# Tuning an antibody against a phage tail assembly chaperone-like domain

The target was a phage tail assembly chaperone-like domain-containing protein, or one domain of it: MIIEAILKLNPKAEVSVSGDDINTIVWENGTPPIPKEQILAIIPQVELDIALDNLRAKRNKLLADSDYIVLADSTITPAKKSEWMNYRTALRNLTQGLDTIEKVNNVAYPLKPSK

The starting antibody Fv, with its heavy chain (HC) and light chain (LC) each numbered sequentially, was: VH: DVQLQESGPSLVKPSQTLSLTCSVTGDSVTSDFWSWIRKFPGNRLEYMGYVLDDGGTVYNPSLKSRISITRDTSKNQYYLDLNSVTTEDTATYYCANDSGDYWGQGTLVTVSA VL: DIVLTQSPATLSVTPGNSVSLSCRASQSVGVTLHWYQQKSHESPRLLIKYADSLESGIPSRFSGSGSGTDFTLSINSVETEDFGMYFCQQNNGLPLTFGGGTKLEIK

Here is the predicted structure of the unmutated complex.
């Protein structure tokens, strides 16, 4: 978290940090130190951004796993296709309105269609 | 052919941990999401939580302080641990997969002194 | 929590007649509402996913409709095998919640 926060404030920062401990920051190659107060202030947003990226990766995998089913039309009924399209719509909306870590961690994954 | 079967004690004392096993055959426990649902006397259903295909968990917030859902990929089983039970936890417990196509038969657990 | 209110609590019907079961959500769930049947001494069985998608093996006399907050399960020409409990379940937010159920019984 600490390195990610520092890089958000200064993308060119060269630093090392031990055990994600703010008291272990080493500023390297003349990188100007950033006050601990500034680093701590953006950690909640950085944590949220990382959690959202992880959720999007999981959501994108679920969409990709279902791409093949939606493209195959020879034996799929209109009703079953509609069910899969509703599932995929729910996946596309999964990250909508998630402005806290608690909301990201408590998403309801949509019910997967049979077959 | 996928089958699920719950197993564990039918009687648990208050303040103890309720521990149940769901044995999965015909599919891998790593290929789906696997859930625990319970039915109270009076026909009220409660969704307790599930374990994801990557081993992550999602819990009902009302149970979060007491619930643990885990899995053993070598035995192809997943588990429910519910800590600090009271008589209010008396219910029939079901395991099920994500799509809801496969359910266990259910196991009645009574919490009584 | 999203509360699902099912009505009526009990519905008495003569076989051959048609019925409608209601599920109302306390806030919009879009179409992410599912219907289960549970007969005595059996596990729940999915009938309908996403408001109106009939599951494989479920008789065509079952149908679902609705979106947002108001949903209906319809059974045309009820058969004796249809008696039991019916639950709606929402999948729009945690906790995932069920309705209180409707008991369908013989008149």
């Amino acid at each position: 978290m600490i390195i990610e926060a520092i890089l958000k404030l200064n993308p060119k920062a060269e630093v090392s940090v031990s055990g994600d401990d703010i008291n272990t920051i080493v500023w390297e190659n003349g990188t100007p130190p950033i006050p601990k107060e500034q680093i701590l202030a953006i950690i909640p947003q950085v944590e949220l951004d990382i959690a959202l990226d992880n959720l999007r990766a999981k959501r994108n995998k679920l969409l990709a796993d279902s791409d093949y089913i939606v493209l195959a039309d020879s034996t799929i009924t209109p009703a079953k296709k509609s069910e899969w399209m509703n599932y995929r719509t729910a996946l596309r909306n999964l990250t909508q309105g998630l402005d806290t870590i608690e909301k990201v961690n408590n998403v309801a994954y949509p019910l997967k269609p049979s077959k | 052919d996928v089958q699920l079967q719950e197993s564990g004690p039918s009687l648990v004392k208050p303040s103890q941990t309720l521990s149940l096993t769901c044995s999965v055959t015909g599919d891998s426990v790593t290929s789906d999401f696997w859930s625990w649902i319970r039915k109270f006397p009076g026909n009220r259903l409660e969704y307790m939580g599930y374990v994801l295909d990557d081993g992550g968990t999602v819990y009902n917030p009302s149970l979060k302080s007491r619930i643990s859902i885990t899995r053993d990929t070598s035995k192809n089983q997943y588990y429910l641990d519910l800590n600090s039970v009271t008589t209010e936890d008396t219910a029939t417990y079901y395991c099920a997969n994500d799509s809801g196509d496969y359910w266990g038969q259910g196991t009645l657990v009574t919490v009584s002194a | 929590d999203i509360v699902l209110t099912q009505s009526p609590a009990t519905l008495s019907v003569t076989p051959g007649n048609s019925v409608s079961l209601s599920c109302r959500a306390s806030q919009s769930v879009g179409v992410t509402l599912h219907w289960y049947q549970q007969k005595s001494h059996e596990s729940p069985r999915l009938l309908i996913k996403y408001a109106d998608s009939l599951e494989s093996g479920i008789p065509s006399r079952f149908s679902g409709s609705g979106s947002g907050t108001d949903f209906t399960l319809s059974i045309n020409s009820v058969e004796t095998e249809d008696f039991g409990m019916y639950f709606c379940q929402q999948n729009n937010g945690l906790p995932l919640t069920f309705g209180g159920g409707t008991k369908l019984e013989i008149k």

All structures and binding outcomes here were computed, and none was measured.

## Around target Tyr109 and Glu83

Trial 1 changed HC phenylalanine 33 to tyrosine and LC asparagine 91 to aspartate. Basically, the pair pushed predicted binding far below that of the incumbent, the best design so far, which here was the starting antibody. HC Phe33 had rested against target Lys58 and Tyr109, while LC Asn91 had touched target Pro110 and hydrogen-bonded to the Tyr109 backbone. The variant could not be placed reliably on the target. Aspartate lacks asparagine's hydrogen-bond donor, a plausible cost, although the two changes were not separated.

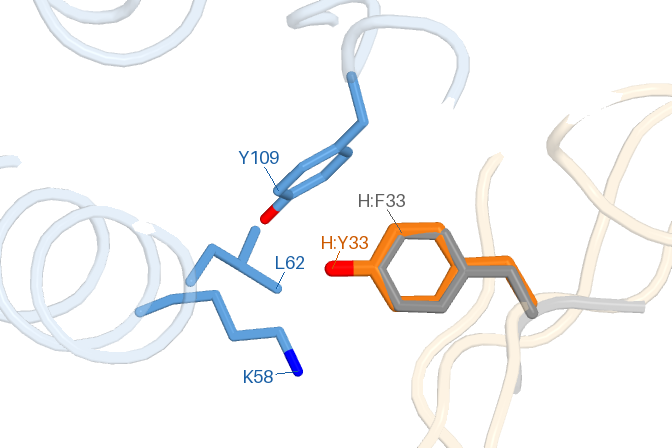
HC phenylalanine 33 to tyrosine, overlaid on the incumbent's pose, with the old side chain gray, the new one orange, and target Lys58, Leu62 and Tyr109 blue. Each close-up shows one of several predicted models, with close polar atoms joined by dashes; the text goes by what most predictions agree on, which may be fewer bonds.

Trial 2 changed LC serine 53 to aspartate and LC leucine 94 to asparagine. Were the binder to take on both, the predicted result would be a loss of binding. LC Asp53 kept the serine's contact with target Glu83 and added hydrogen bonds to target Ser82, Asn86 and the Glu83 backbone. However, LC Leu94 had covered target Asn106, Val107 and Ala108, whereas asparagine reached only Asn106. HC Asp101 also lost its hydrogen bond to target Ser114. The new bonds apparently did not repay these losses or the cost of putting an acid beside a glutamate.

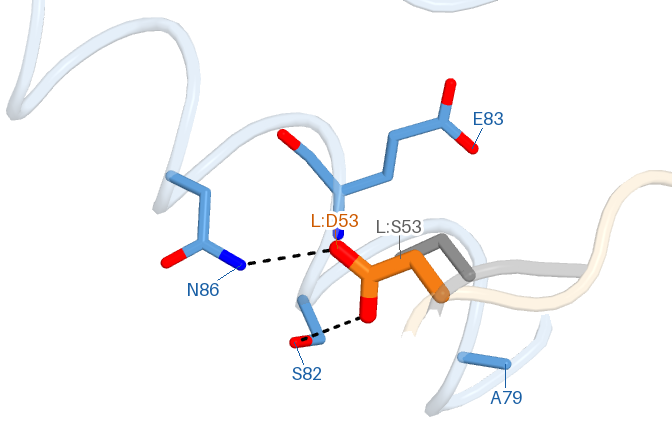
LC serine 53 to aspartate, with target Ala79, Ser82, Glu83 and Asn86.

Trial 3 changed LC serine 53 to histidine alone. Once this was done, the binder was expected to grip the target far more loosely than the incumbent did. No dependable arrangement of the complex emerged. The small serine had sat directly against target Glu83, so the helix may have left too little room for a ring.

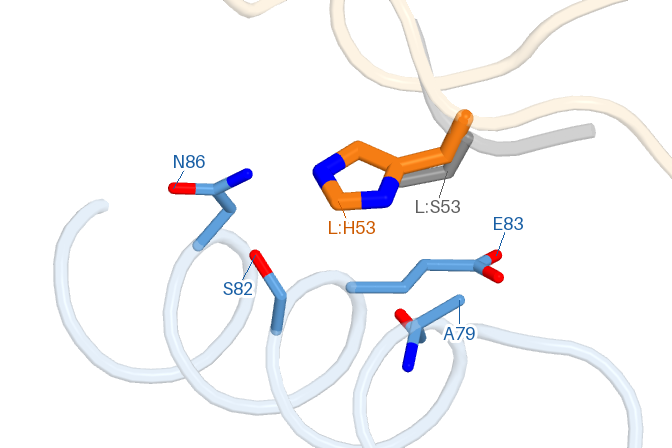
LC serine 53 to histidine, beside target Ala79, Ser82, Glu83 and Asn86.

## Along the target's C-terminal loop

Trial 4 changed HC serine 99 to glutamate and LC lysine 49 to aspartate. Under these changes, the modelled interface became much weaker. HC Ser99 had touched target Lys112. LC Lys49, a framework residue, had formed a salt bridge with target Glu83, leaned on target Leu111, and hydrogen-bonded to target Ser114 and the Lys112 backbone. The new contacts could not be resolved, but reversing this charge probably turned attraction to the glutamate into repulsion.

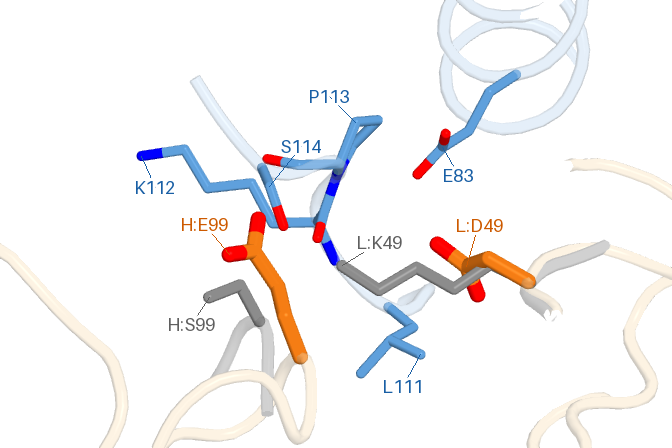
LC lysine 49 to aspartate and HC serine 99 to glutamate, overlaid on the incumbent's pose near target Glu83, Leu111, Lys112 and Ser114.

Trial 5 changed only LC asparagine 91 to leucine. Relative to the incumbent, this made the predicted interaction far weaker, and it left the binding geometry uncertain. Leucine is close to asparagine in size, but its side chain cannot hydrogen-bond to the backbone of target Tyr109. Because the change stood alone, it suggested that this site needed the polar amide.

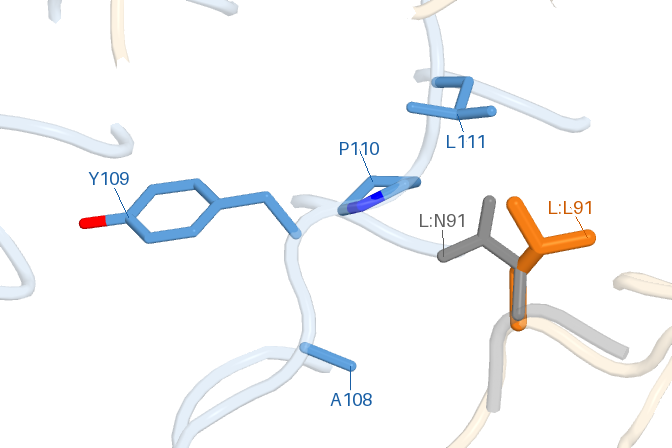
LC asparagine 91 to leucine, with target Ala108, Tyr109, Pro110 and Leu111.

Trial 6 changed HC leucine 52 to phenylalanine, LC tyrosine 50 to tryptophan and LC leucine 94 to isoleucine. Together they made computed binding much weaker. HC Leu52 had met target Tyr109, and LC Leu94 the stretch just before it. LC Tyr50 had spanned target Glu83, Asn86, Tyr87 and Leu111, with a hydrogen bond to the Leu111 backbone. Tryptophan is larger and lacks the hydroxyl, so it may have spoiled that fit, but without a trustworthy structure the cause remained open.

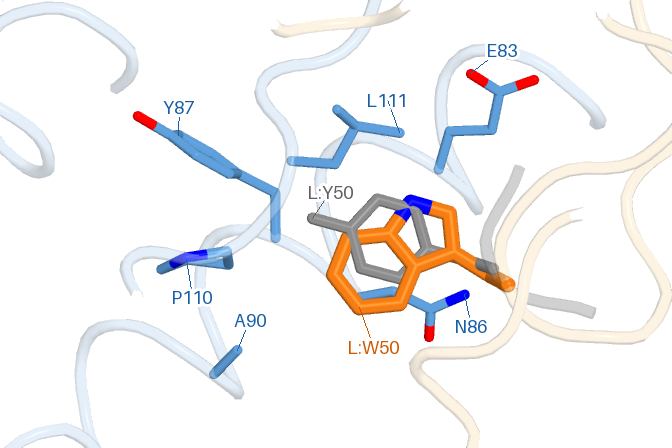
LC tyrosine 50 to tryptophan, among target Glu83, Asn86, Tyr87 and Leu111.

Trial 7 changed LC serine 53 to threonine, LC asparagine 91 to serine and LC asparagine 92 to phenylalanine. In essence, the set drove predicted binding sharply downward, with no settled placement on the target. LC Ser53 had adjoined target Glu83, and LC Asn92 had only grazed target Ala108. Serine at LC 91 was polar but perhaps too short to reach the backbone of target Tyr109, though added bulk at either other site could also have hurt.

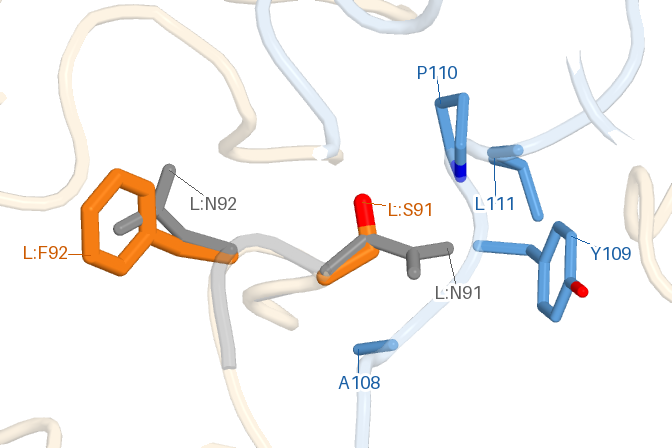
LC asparagine 91 to serine and LC asparagine 92 to phenylalanine, beside target Ala108 through Leu111.

Trial 8 changed LC asparagine 91 to methionine and LC leucine 94 to asparagine. Were the antibody to adopt these, a large loss of binding would be expected. Its new contacts were too uncertain to read. Methionine, like leucine before it, removed the amide that had bonded to target Tyr109, while the second change removed a hydrophobic side chain from beside target Val107 and Ala108.

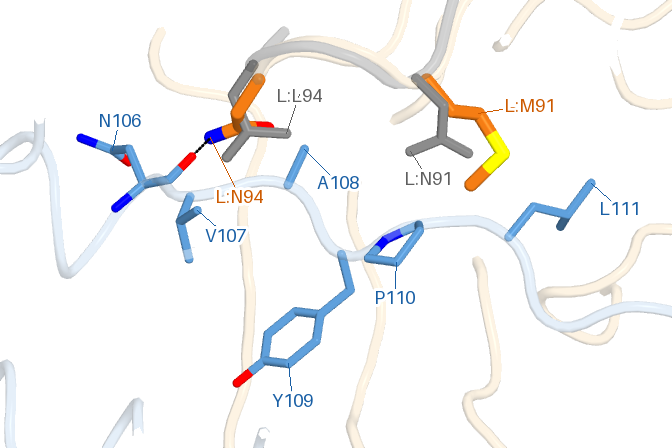
LC leucine 94 to asparagine and LC asparagine 91 to methionine, along target Asn106 through Leu111.

## Where the target's helix meets its loop

Trial 9 changed HC tyrosine 50 to phenylalanine and LC tyrosine 50 to arginine. Once both were made, the modelled grip was far looser than the incumbent's. The HC tyrosine had hydrogen-bonded to the backbone of target Tyr109, and the LC tyrosine to that of target Leu111. No credible complex was obtained, but losing both hydroxyls and the LC ring plausibly outweighed any attraction between arginine and target Glu83.

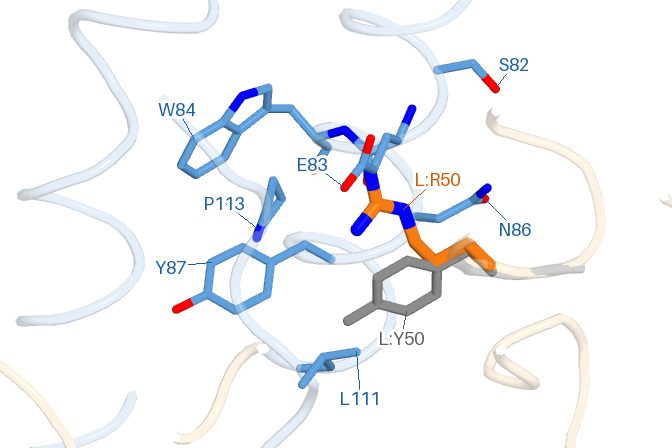
LC tyrosine 50 to arginine, overlaid on the incumbent's pose near target Glu83, Asn86, Tyr87 and Leu111.

Trial 10 changed LC serine 53 to arginine. Under this single change, the predicted interface became much weaker and had no well-defined geometry. A positive charge beside target Glu83 might have seemed a natural match. As with histidine, however, the result suggested that a large side chain was hard to accommodate where the serine had met the helix.

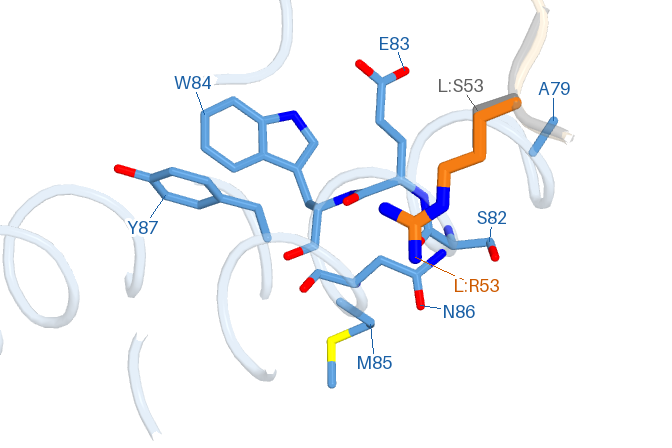
LC serine 53 to arginine, overlaid on the incumbent's pose beside target Ala79, Ser82, Glu83 and Asn86.

Trial 11 changed HC glycine 100 to asparagine, LC lysine 49 to asparagine and LC leucine 94 to lysine. Compared with the incumbent, these made the computed interaction weaker. HC Asn100 settled against target Leu111, which glycine had scarcely reached. LC Asn49, though, offered only a hydrogen bond to target Glu83 in place of the lysine's salt bridge and loop contacts. LC Lys94 did not reach target Ala108, and HC Asp101 lost its bond to target Ser114. These losses seemed to outweigh the added packing.

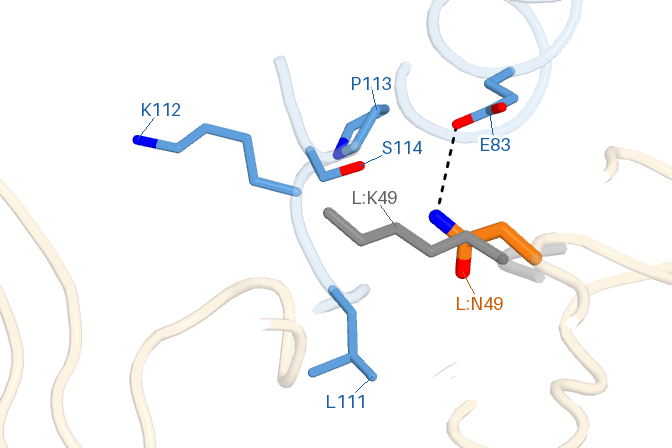
LC lysine 49 to asparagine, with target Glu83, Leu111, Lys112 and Ser114.

## Around target Leu111 and Lys112

Trial 12 changed HC aspartate 98 to serine. This made predicted binding stronger, and the variant replaced the starting antibody as the incumbent. The aspartate, in CDR-H3, had only skimmed target Pro110, Leu111 and Lys112. Serine nestled against Leu111 and hydrogen-bonded to the Lys112 backbone, probably because a small neutral group was easier to bury there than a carboxylate. The surroundings shifted too: HC Tyr47 and HC Tyr50 reached target Leu111, HC Phe33 traded target Tyr109 for Lys112, and HC Asp53 lost its salt bridge with target Lys58.

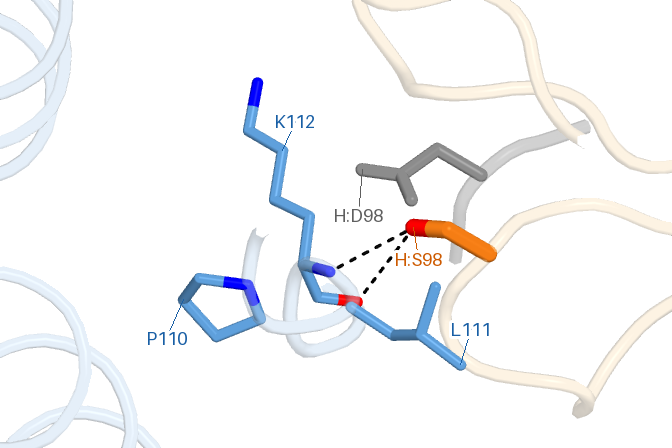
HC aspartate 98 to serine, with target Pro110, Leu111 and Lys112.

Trial 13 changed HC leucine 52 to phenylalanine, LC lysine 49 to phenylalanine and LC tyrosine 50 to leucine. Basically, these pushed expected binding steeply downward, and they were not kept. In the incumbent, HC Leu52 had touched target Lys58 and Tyr109, LC Lys49 had lain against target Glu83, and LC Tyr50 had linked the target's helix to its Leu111 backbone. The variant could not be positioned with any certainty. Purely hydrophobic replacements probably suited the polar surface around target Glu83 and Asn86 poorly.

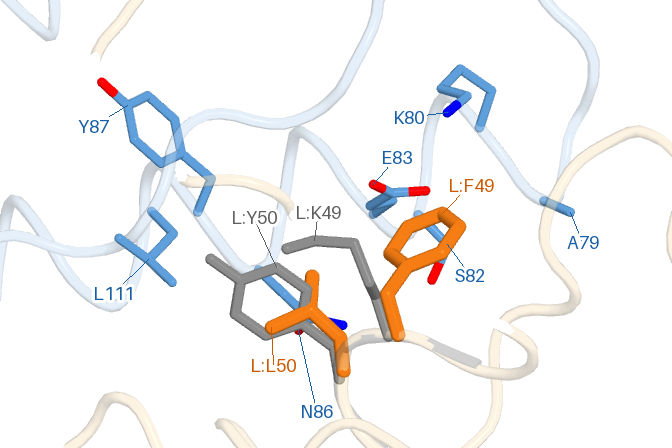
LC tyrosine 50 to leucine and LC lysine 49 to phenylalanine, overlaid on the incumbent's pose near target Glu83, Asn86, Tyr87 and Leu111.

Trial 14 changed HC phenylalanine 33 to tryptophan, HC serine 98 to glutamine and LC threonine 32 to asparagine. When the binder took these on, the predicted result was an improvement in binding, and all were carried forward. HC Trp33 kept the phenylalanine's contacts with target Leu62 and Lys112, and its broader ring also reached target Tyr109. HC Gln98 retained the backbone bond to target Lys112 and added one to Pro110. Nearby, HC Asp32 gained a salt bridge with target Lys112. LC Asn32, like the threonine, merely brushed target Ala90, so the HC changes were the likelier contributors, although neither was tested alone.

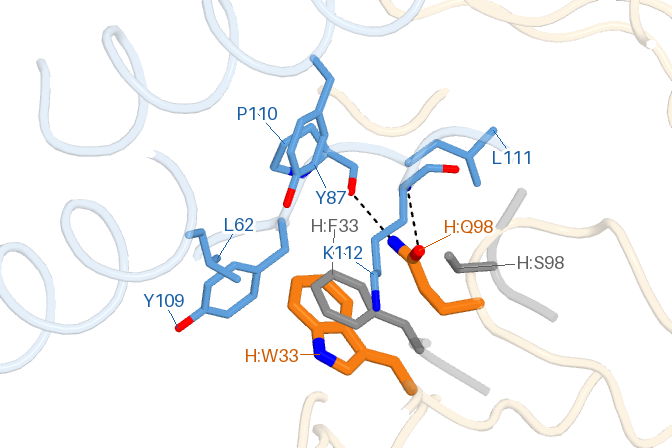
HC phenylalanine 33 to tryptophan and HC serine 98 to glutamine, with target Leu62, Tyr87 and Tyr109 through Lys112.

Trial 15 changed HC serine 99 to glycine and LC leucine 94 to asparagine. Once these were made, the binder was predicted to hold the target more tightly than the incumbent did, and both were kept. Their own contacts did not explain this, since HC Gly99 nearly lost touch with target Lys112 and LC Asn94 kept only target Ala108. Elsewhere, HC Gln98 gave up contact with target Leu111 but gained a backbone bond to target Tyr109, and LC Asn91 met target Pro110. LC Lys49 lost its backbone bond to target Lys112 and came near the like-charged target Lys80. Glycine's flexibility may have let CDR-H3 settle better. LC Asn94 had also appeared in trials 2 and 8, so its own value remained unclear.

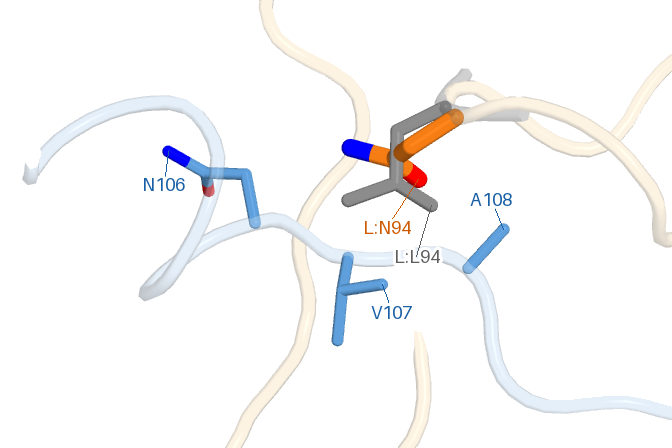
LC leucine 94 to asparagine, with target Asn106, Val107 and Ala108.

## The whole interface

The best design, predicted to bind far better than the start, carried the new residues HC Trp33, HC Gln98, HC Gly99, LC Asn32 and LC Asn94: VH: DVQLQESGPSLVKPSQTLSLTCSVTGDSVTSDWWSWIRKFPGNRLEYMGYVLDDGGTVYNPSLKSRISITRDTSKNQYYLDLNSVTTEDTATYYCANQGGDYWGQGTLVTVSA VL: DIVLTQSPATLSVTPGNSVSLSCRASQSVGVNLHWYQQKSHESPRLLIKYADSLESGIPSRFSGSGSGTDFTLSINSVETEDFGMYFCQQNNGNPLTFGGGTKLEIK

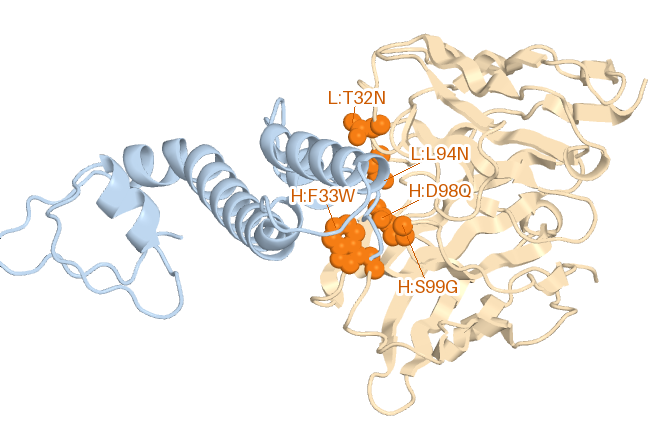
The whole final complex, with the target pale blue, the binder pale orange, and side chains that differ from the start as orange spheres.

The predictions favored a binder that hydrogen-bonded to the target's backbone from Tyr109 to Lys112, using neutral amides at HC 98 and LC 91 and tyrosines at HC 50 and LC 50. A broad aromatic ring at HC 33 joined the aliphatic HC Leu52 and HC Val58 around target Tyr109. Complementary charges framed this core, pairing LC Lys49 with target Glu83, HC Asp32 with target Lys112, and HC Asp54 with target Lys58. Small residues were preferred at LC 53 and, less certainly, at HC 99.

On the evidence of single changes, the predictions disfavored aspartate at HC 98, leucine at LC 91, and histidine or arginine at LC 53. Every variant that replaced LC Lys49, LC Tyr50 or LC Asn91 also had weaker predicted binding, and although most carried other changes, the pattern favored leaving those residues in place.